Engineer: How does a small helical binder cover greasy side chains on a surface that also carries charges and exposed backbone? Our target is the regulatory protein RecX from Nocardioides.

The target sequence: MPAADFKHADLSTLDAVRDTSDVFKVTPSAVVTRARRLNILGKQEADRYLEELRIAYERGGNPPRRAAKGLKALRKYNGVECSRRMLALYDAQGVSRGDFCRVMFSNKFRGAQSINDYRALVA

The starting minibinder, 67 residues long: PSADQIFQMMFDRIVKMVDKIESKEDILRIKSAVEKAAAFVKREGNMSKDSLAKLRFLKLLVEQLMQ

Backbone model:
Amino acid sequence: MPAADFKHADLSTLDAVRDTSDVFKVTPSAVVTRARRLNILGKQEADRYLEELRIAYERGGNPPRRAAKGLKALRKYNGVECSRRMLALYDAQGVSRGDFCRVMFSNKFRGAQSINDYRALVA
Amino acid sequence: PSADQIFQMMFDRIVKMVDKIESKEDILRIKSAVEKAAAFVKREGNMSKDSLAKLRFLKLLVEQLMQ
Repeated sequence: MPAADFKHADLSTLDAVRDTSDVFKVTPSAVVTRARRLNILGKQEADRYLEELRIAYERGGNPPRRAAKGLKALRKYNGVECSRRMLALYDAQGVSRGDFCRVMFSNKFRGAQSINDYRALVA
Repeated sequence: PSADQIFQMMFDRIVKMVDKIESKEDILRIKSAVEKAAAFVKREGNMSKDSLAKLRFLKLLVEQLMQ
């Protein structure tokens, strides 16, 4: 709706971007994309926010500390040896990312970055 | 318990067995447990998408262990 109200939005941090998205009833990525089109954000800043939002989606919406705690709990539940072998199956393309996340993460984490983080935890 | 719940108990047990492998005998016990889980799934016939994905993983895991 009014571009004038959007142009005054606080976009100085990702948290402010999320607050703005709630105000305008759009996704945080839509806020960033519109802000770039309106030259409110530079290209590098907008690209950084979009990357941070993508990573957050892969972590199931969890901040980095909570995501790491969740992956450590999954490591304990799944076991290190089982995890290593299942990762090997995934790395050999014997199973899809979706099936890996369903089986190993109960879909609490859904993306390649979370799998990479998990691989580092069980290495 | 439902068929999916019974399978989940089998799955959880097999995962623990994999984490504790110390010998070839342990691998053979895992293979046997996966075969029993597969037979159970075949008999029930109406397993969830999640259970079927887990069984596929276990079969691939046994193939890897037997190499």

Analyst: It has to bury nonpolar surface without stranding polar groups, here using helices 1 and 3. All the structures and outcomes we discuss are computed, and none is measured. Each trial makes one replacement in the reference, the best design so far.

Engineer: If we introduce F57M, should we expect the binder to improve?

Analyst: Yes, a large improvement is expected, and this becomes the reference. On helix 3, F57 lies against target M86, V95, D99, F100 and V103. Methionine keeps all but the charged D99, so its flexible chain may fit this nonpolar patch better than a rigid ring. Binder D19 also gains a hydrogen bond to the backbone of target C82.

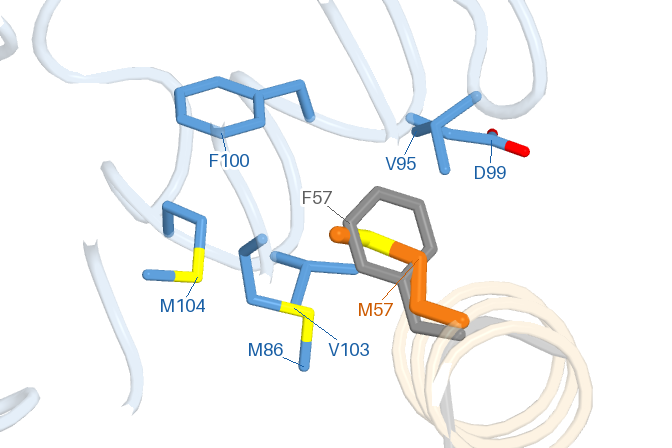
F57M, old side chain gray and new orange, with target residues including M86, F100 and V103 in blue. These views use one predicted model apiece and draw its polar contacts as dashes; the discussion ignores those that don't recur across predictions.

Engineer: Judge the M57P variant: does binding drop?

Analyst: Yes, predicted binding drops sharply. Proline reaches only target M86 and V103. The new backbone bond disappears, as does the salt bridge from binder R56 to target D99. Lacking an amide hydrogen, proline probably disturbs helix 3 too.

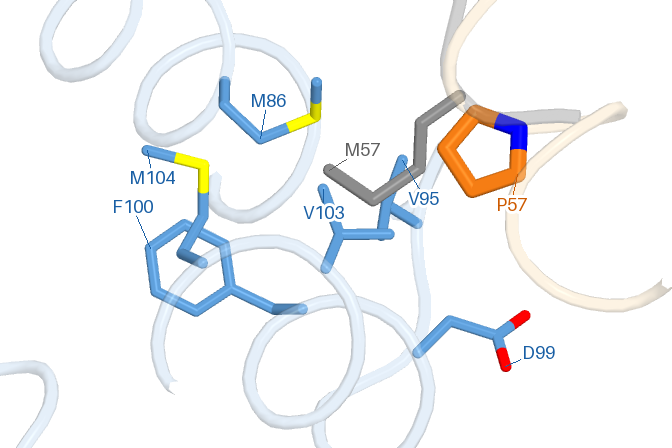
M57P beside target M86, V95, F100 and V103.

Engineer: Would you expect D50Y to loosen the binder's hold?

Analyst: Yes, the modelled hold loosens. D50, on helix 3, forms a salt bridge with target R102. Tyrosine still touches that arginine and adds target S106 and N107, but the wider contact apparently cannot repay the lost charge pair.

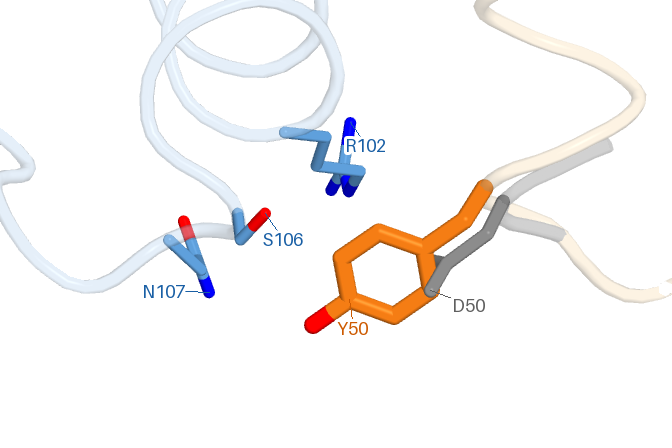
D50Y with target R102, S106 and N107.

Engineer: Can you tell me whether D19F improves or worsens binding?

Analyst: It greatly worsens predicted binding. From helix 1, D19 rests on target G79 and hydrogen-bonds to the backbone of V80, E81 and C82. Phenylalanine cannot make those bonds, a likely cause, though the variant cannot be placed reliably on RecX.

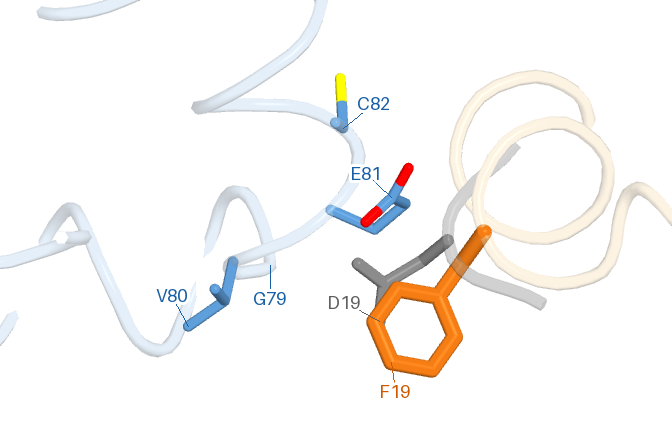
D19F near target G79, V80, E81 and C82.

Engineer: Does K54Q raise, lower or preserve binding?

Analyst: It lowers computed binding severely. K54, on helix 3, leans on target V103, while the glutamine variant has no trustworthy bound arrangement. Lysine's long hydrocarbon stem or its charge may matter, but that contact alone doesn't explain so large a fall.

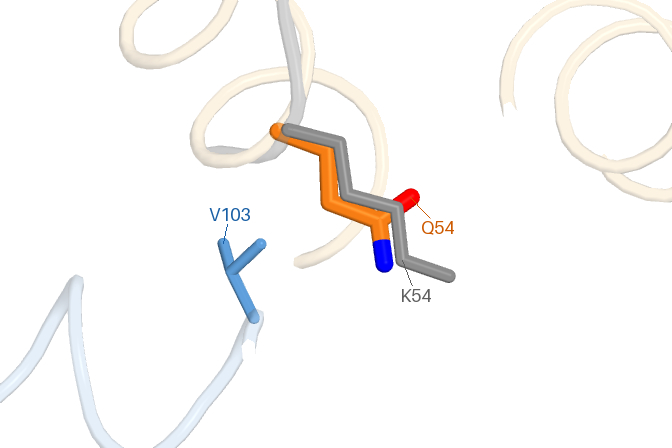
K54Q laid onto the earlier design's pose, beside target V103.

Engineer: Should we expect an improvement from F11Y?

Analyst: Yes, improvement is expected, and Y11 joins the reference. Either ring on helix 1 meets target V103. Elsewhere, binder Q8 gains a hydrogen bond to target Y77, and binder D19 settles against target E81. The hydroxyl has no evident partner, so the benefit may be indirect.

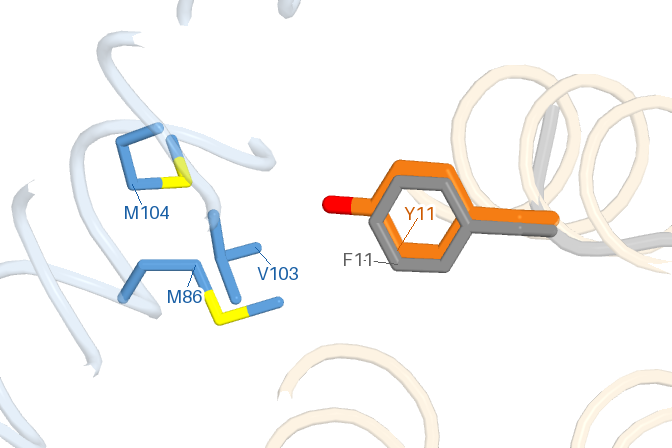
F11Y with target M86, V103 and M104.

Engineer: Judge R56V: does binding drop?

Analyst: Yes, it is predicted to drop. R56 reaches from helix 3 to pair with target D99, whereas valine makes no lasting contact with RecX. It is probably too short, and its branching suits helices poorly.

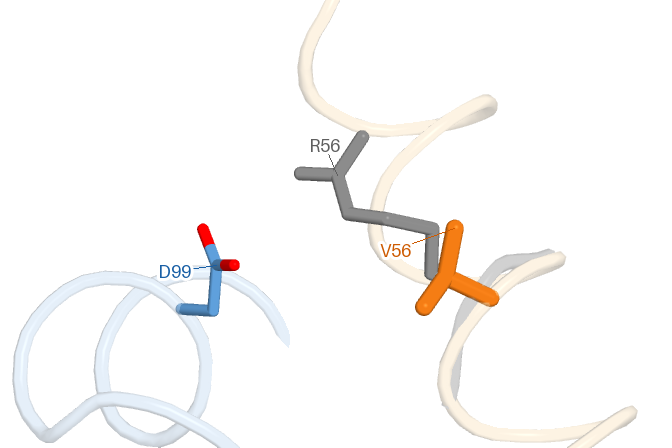
R56V and target D99.

Engineer: Would you expect M57I to loosen the hold?

Analyst: Yes, a looser hold is expected. Isoleucine keeps target M86, V95 and V103 but trades F100 for D99. Branching next to the backbone may make it an awkward fit, although it is just as nonpolar in character.

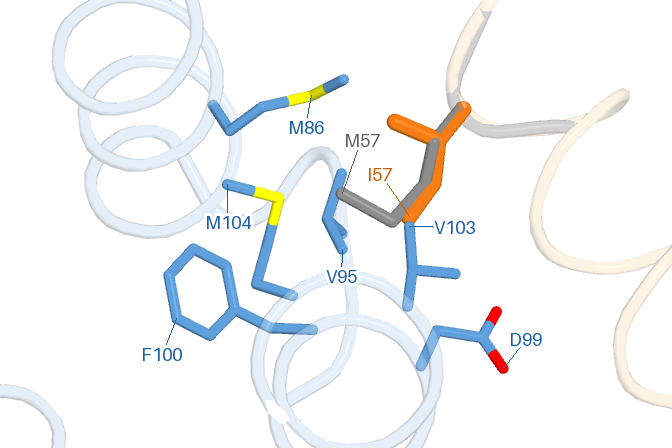
M57I among target M86, V95, D99, F100 and V103.

Engineer: Does L60K improve or worsen binding?

Analyst: It worsens modelled binding. L60, on helix 3, sits against target L89. Lysine keeps that contact and adds target V95, but binder D12 loses its hydrogen bond to target Y77. That loss, or a charge beside nonpolar groups, could contribute.

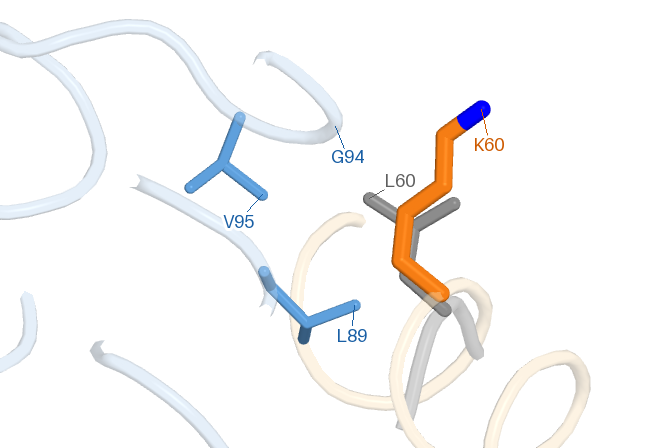
L60K near target L89, G94 and V95.

Engineer: Indicate whether D19N raises, lowers or preserves binding.

Analyst: It raises predicted binding, and N19 is carried forward. In the reference, D19 bonds to the backbone of target E81 and C82. Asparagine keeps both bonds and adds one to the backbone of target N78, although binder Q8 loses its bond to target Y77. An amide can donate hydrogen bonds as well as accept them, and removing a negative charge near target E81 may also help.

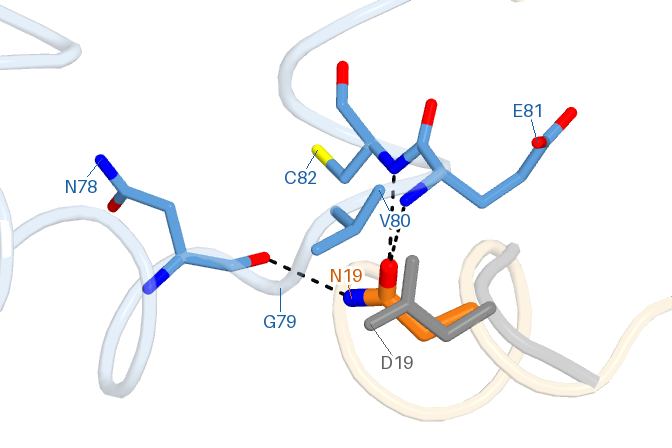
D19N along target N78, G79, V80, E81 and C82.

Engineer: If we introduce L58W, should the binder improve?

Analyst: No, expect a decline. L58, on helix 3, only grazes target M86, while tryptophan presses on both C82 and M86. Neighbouring contacts grow, but binder Q64 loses its hydrogen bond to the backbone of target R85, suggesting that the bulk shifts the helix.

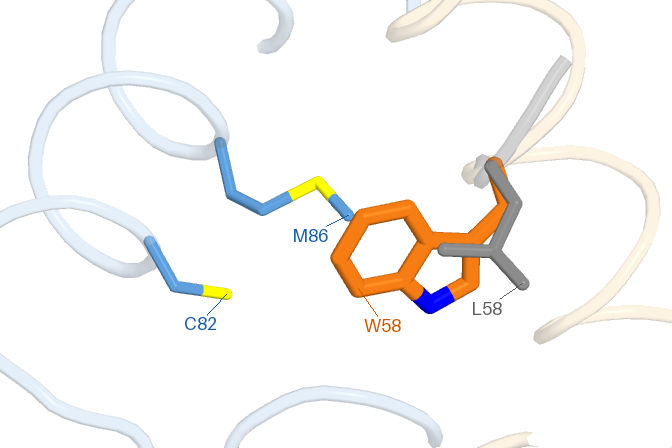
L58W beside target C82 and M86.

Engineer: Judge the M57L variant: does binding drop?

Analyst: No, computed binding holds steady, and the reference keeps methionine. Leucine covers target M86, V95 and V103 without F100. That last contact therefore seems dispensable, and isoleucine's decline more likely reflects its shape.

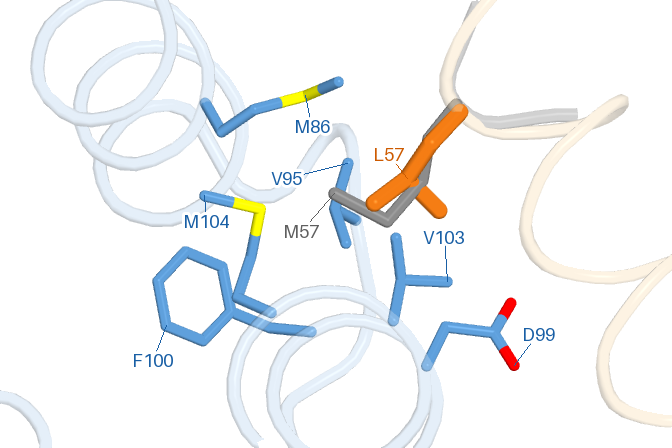
M57L with target M86, V95, F100 and V103.

Engineer: Would K49E loosen the hold?

Analyst: No, the predicted hold is essentially unchanged. Either side chain on helix 3 touches target R102, but glutamate also lies near the negative target D99. Attraction and repulsion may roughly cancel.

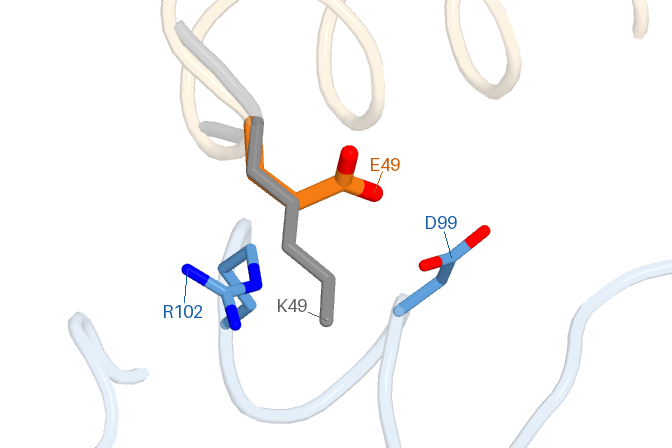
K49E near target D99 and R102.

Engineer: Can you tell me whether R56M improves or worsens binding?

Analyst: Neither; the prediction looks neutral. Methionine gives up the salt bridge but still lies against target D99, while binder Y11 loses contact with target V103. Set beside valine's result on an earlier reference, this suggests that reach or helix preference matters more than charge.

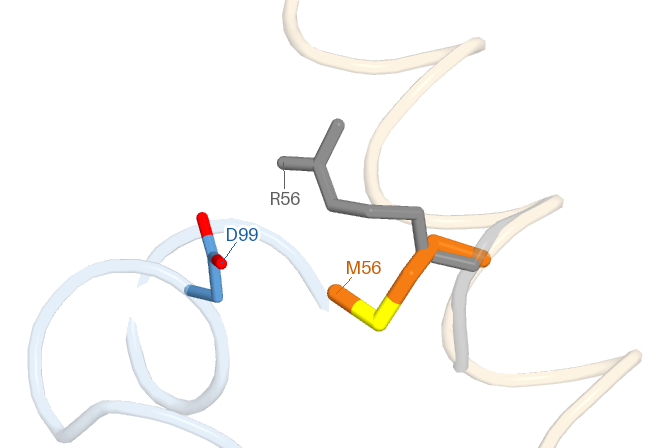
R56M beside target D99.

Engineer: Does I21W raise, lower or preserve binding?

Analyst: It preserves modelled binding. I21 sits in a binder loop with no consistent target contact, and tryptophan merely brushes target E81 and R85, probably too lightly to matter.

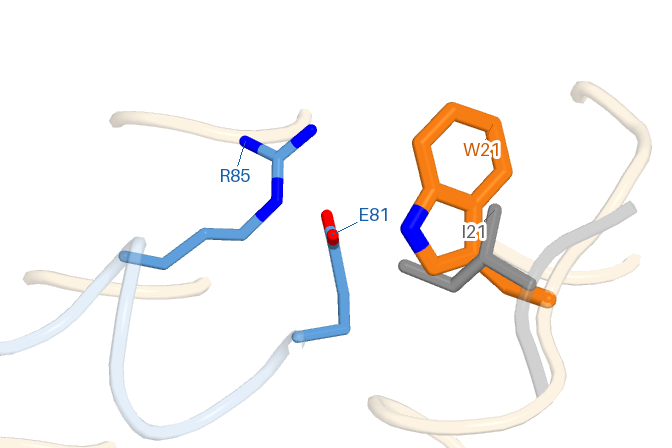
I21W with target E81 and R85.

Engineer: If we introduce L60K into the present reference, should we expect improvement?

Analyst: No, expect no meaningful change, so leucine stays. Lysine again touches target L89 and V95. This time binder D12 keeps its bond, while binder Q64 loses its bond to target R85. The cost of lysine seems to depend on the surrounding design, which now carries N19.

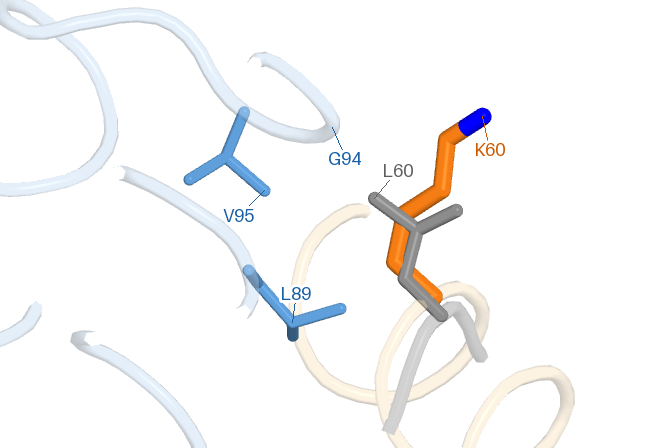
L60K beside target L89, G94 and V95.

Engineer: Judge R29K: does binding drop?

Analyst: No, it is predicted to hold steady. This position is on helix 2, where neither residue engages RecX, and the positive charge is conserved.

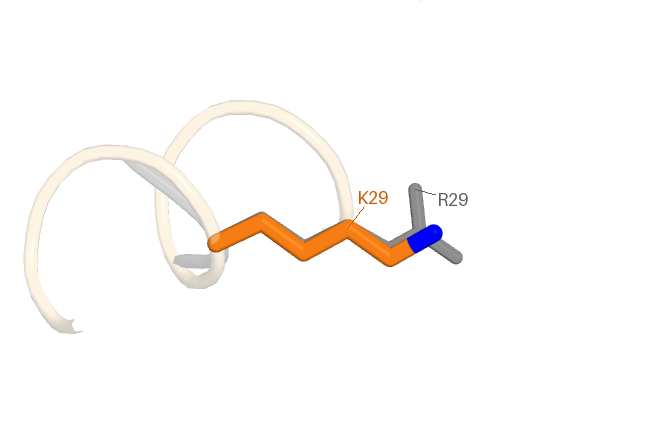
R29K, with no target residue close enough to draw.

Engineer: Would you expect L60F to loosen the hold?

Analyst: Yes, the computed hold loosens. The ring extends beyond target L89 to G94 and V95, and binder Q64 loses its backbone bond to target R85. Lysine loses that bond without penalty, so the ring's rigid bulk is the likelier cause.

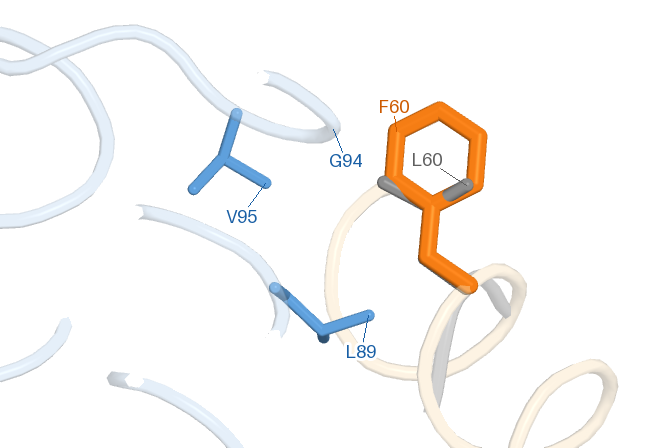
L60F with target L89, G94 and V95.

Engineer: Does I30V improve or worsen binding?

Analyst: Neither; it looks neutral in the prediction. Neither side chain at this helix 2 position makes a stable target contact. Binder V15 picks up target N78, with no apparent benefit.

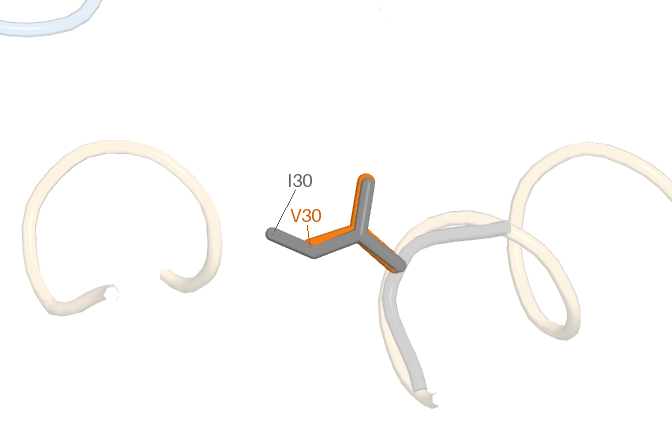
I30V, with no target residue near enough to show.

Engineer: Which design comes out best overall?

Analyst: F11Y/D19N/F57M, which has a confidently modelled interface and is predicted to bind far better than the start.

Its sequence: PSADQIFQMMYDRIVKMVNKIESKEDILRIKSAVEKAAAFVKREGNMSKDSLAKLRMLKLLVEQLMQ

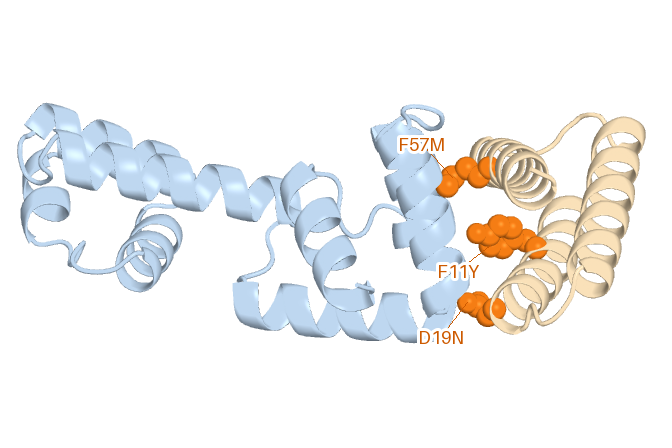
The final complex, target pale blue and binder pale orange, with side chains that differ from the start as orange spheres.

Engineer: So what does this target want from a binder?

Analyst: The predictions favor methionine or leucine at binder position 57, against target M86, V95 and V103, and a small hydrogen-bonding group at position 19, preferably asparagine, for the target backbone from N78 to C82. They also favor binder Y11 and K54 beside target V103, binder D50 paired with target R102, a long side chain at position 56 facing target D99, and leucine at position 60 on target L89.

They disfavor proline, isoleucine or phenylalanine at binder position 57, glutamine at 54, valine at 56, and the aromatic replacements at 19, 50, 58 and 60. Touching more of RecX is not enough to improve predicted binding when a side chain's shape or polarity doesn't suit its site.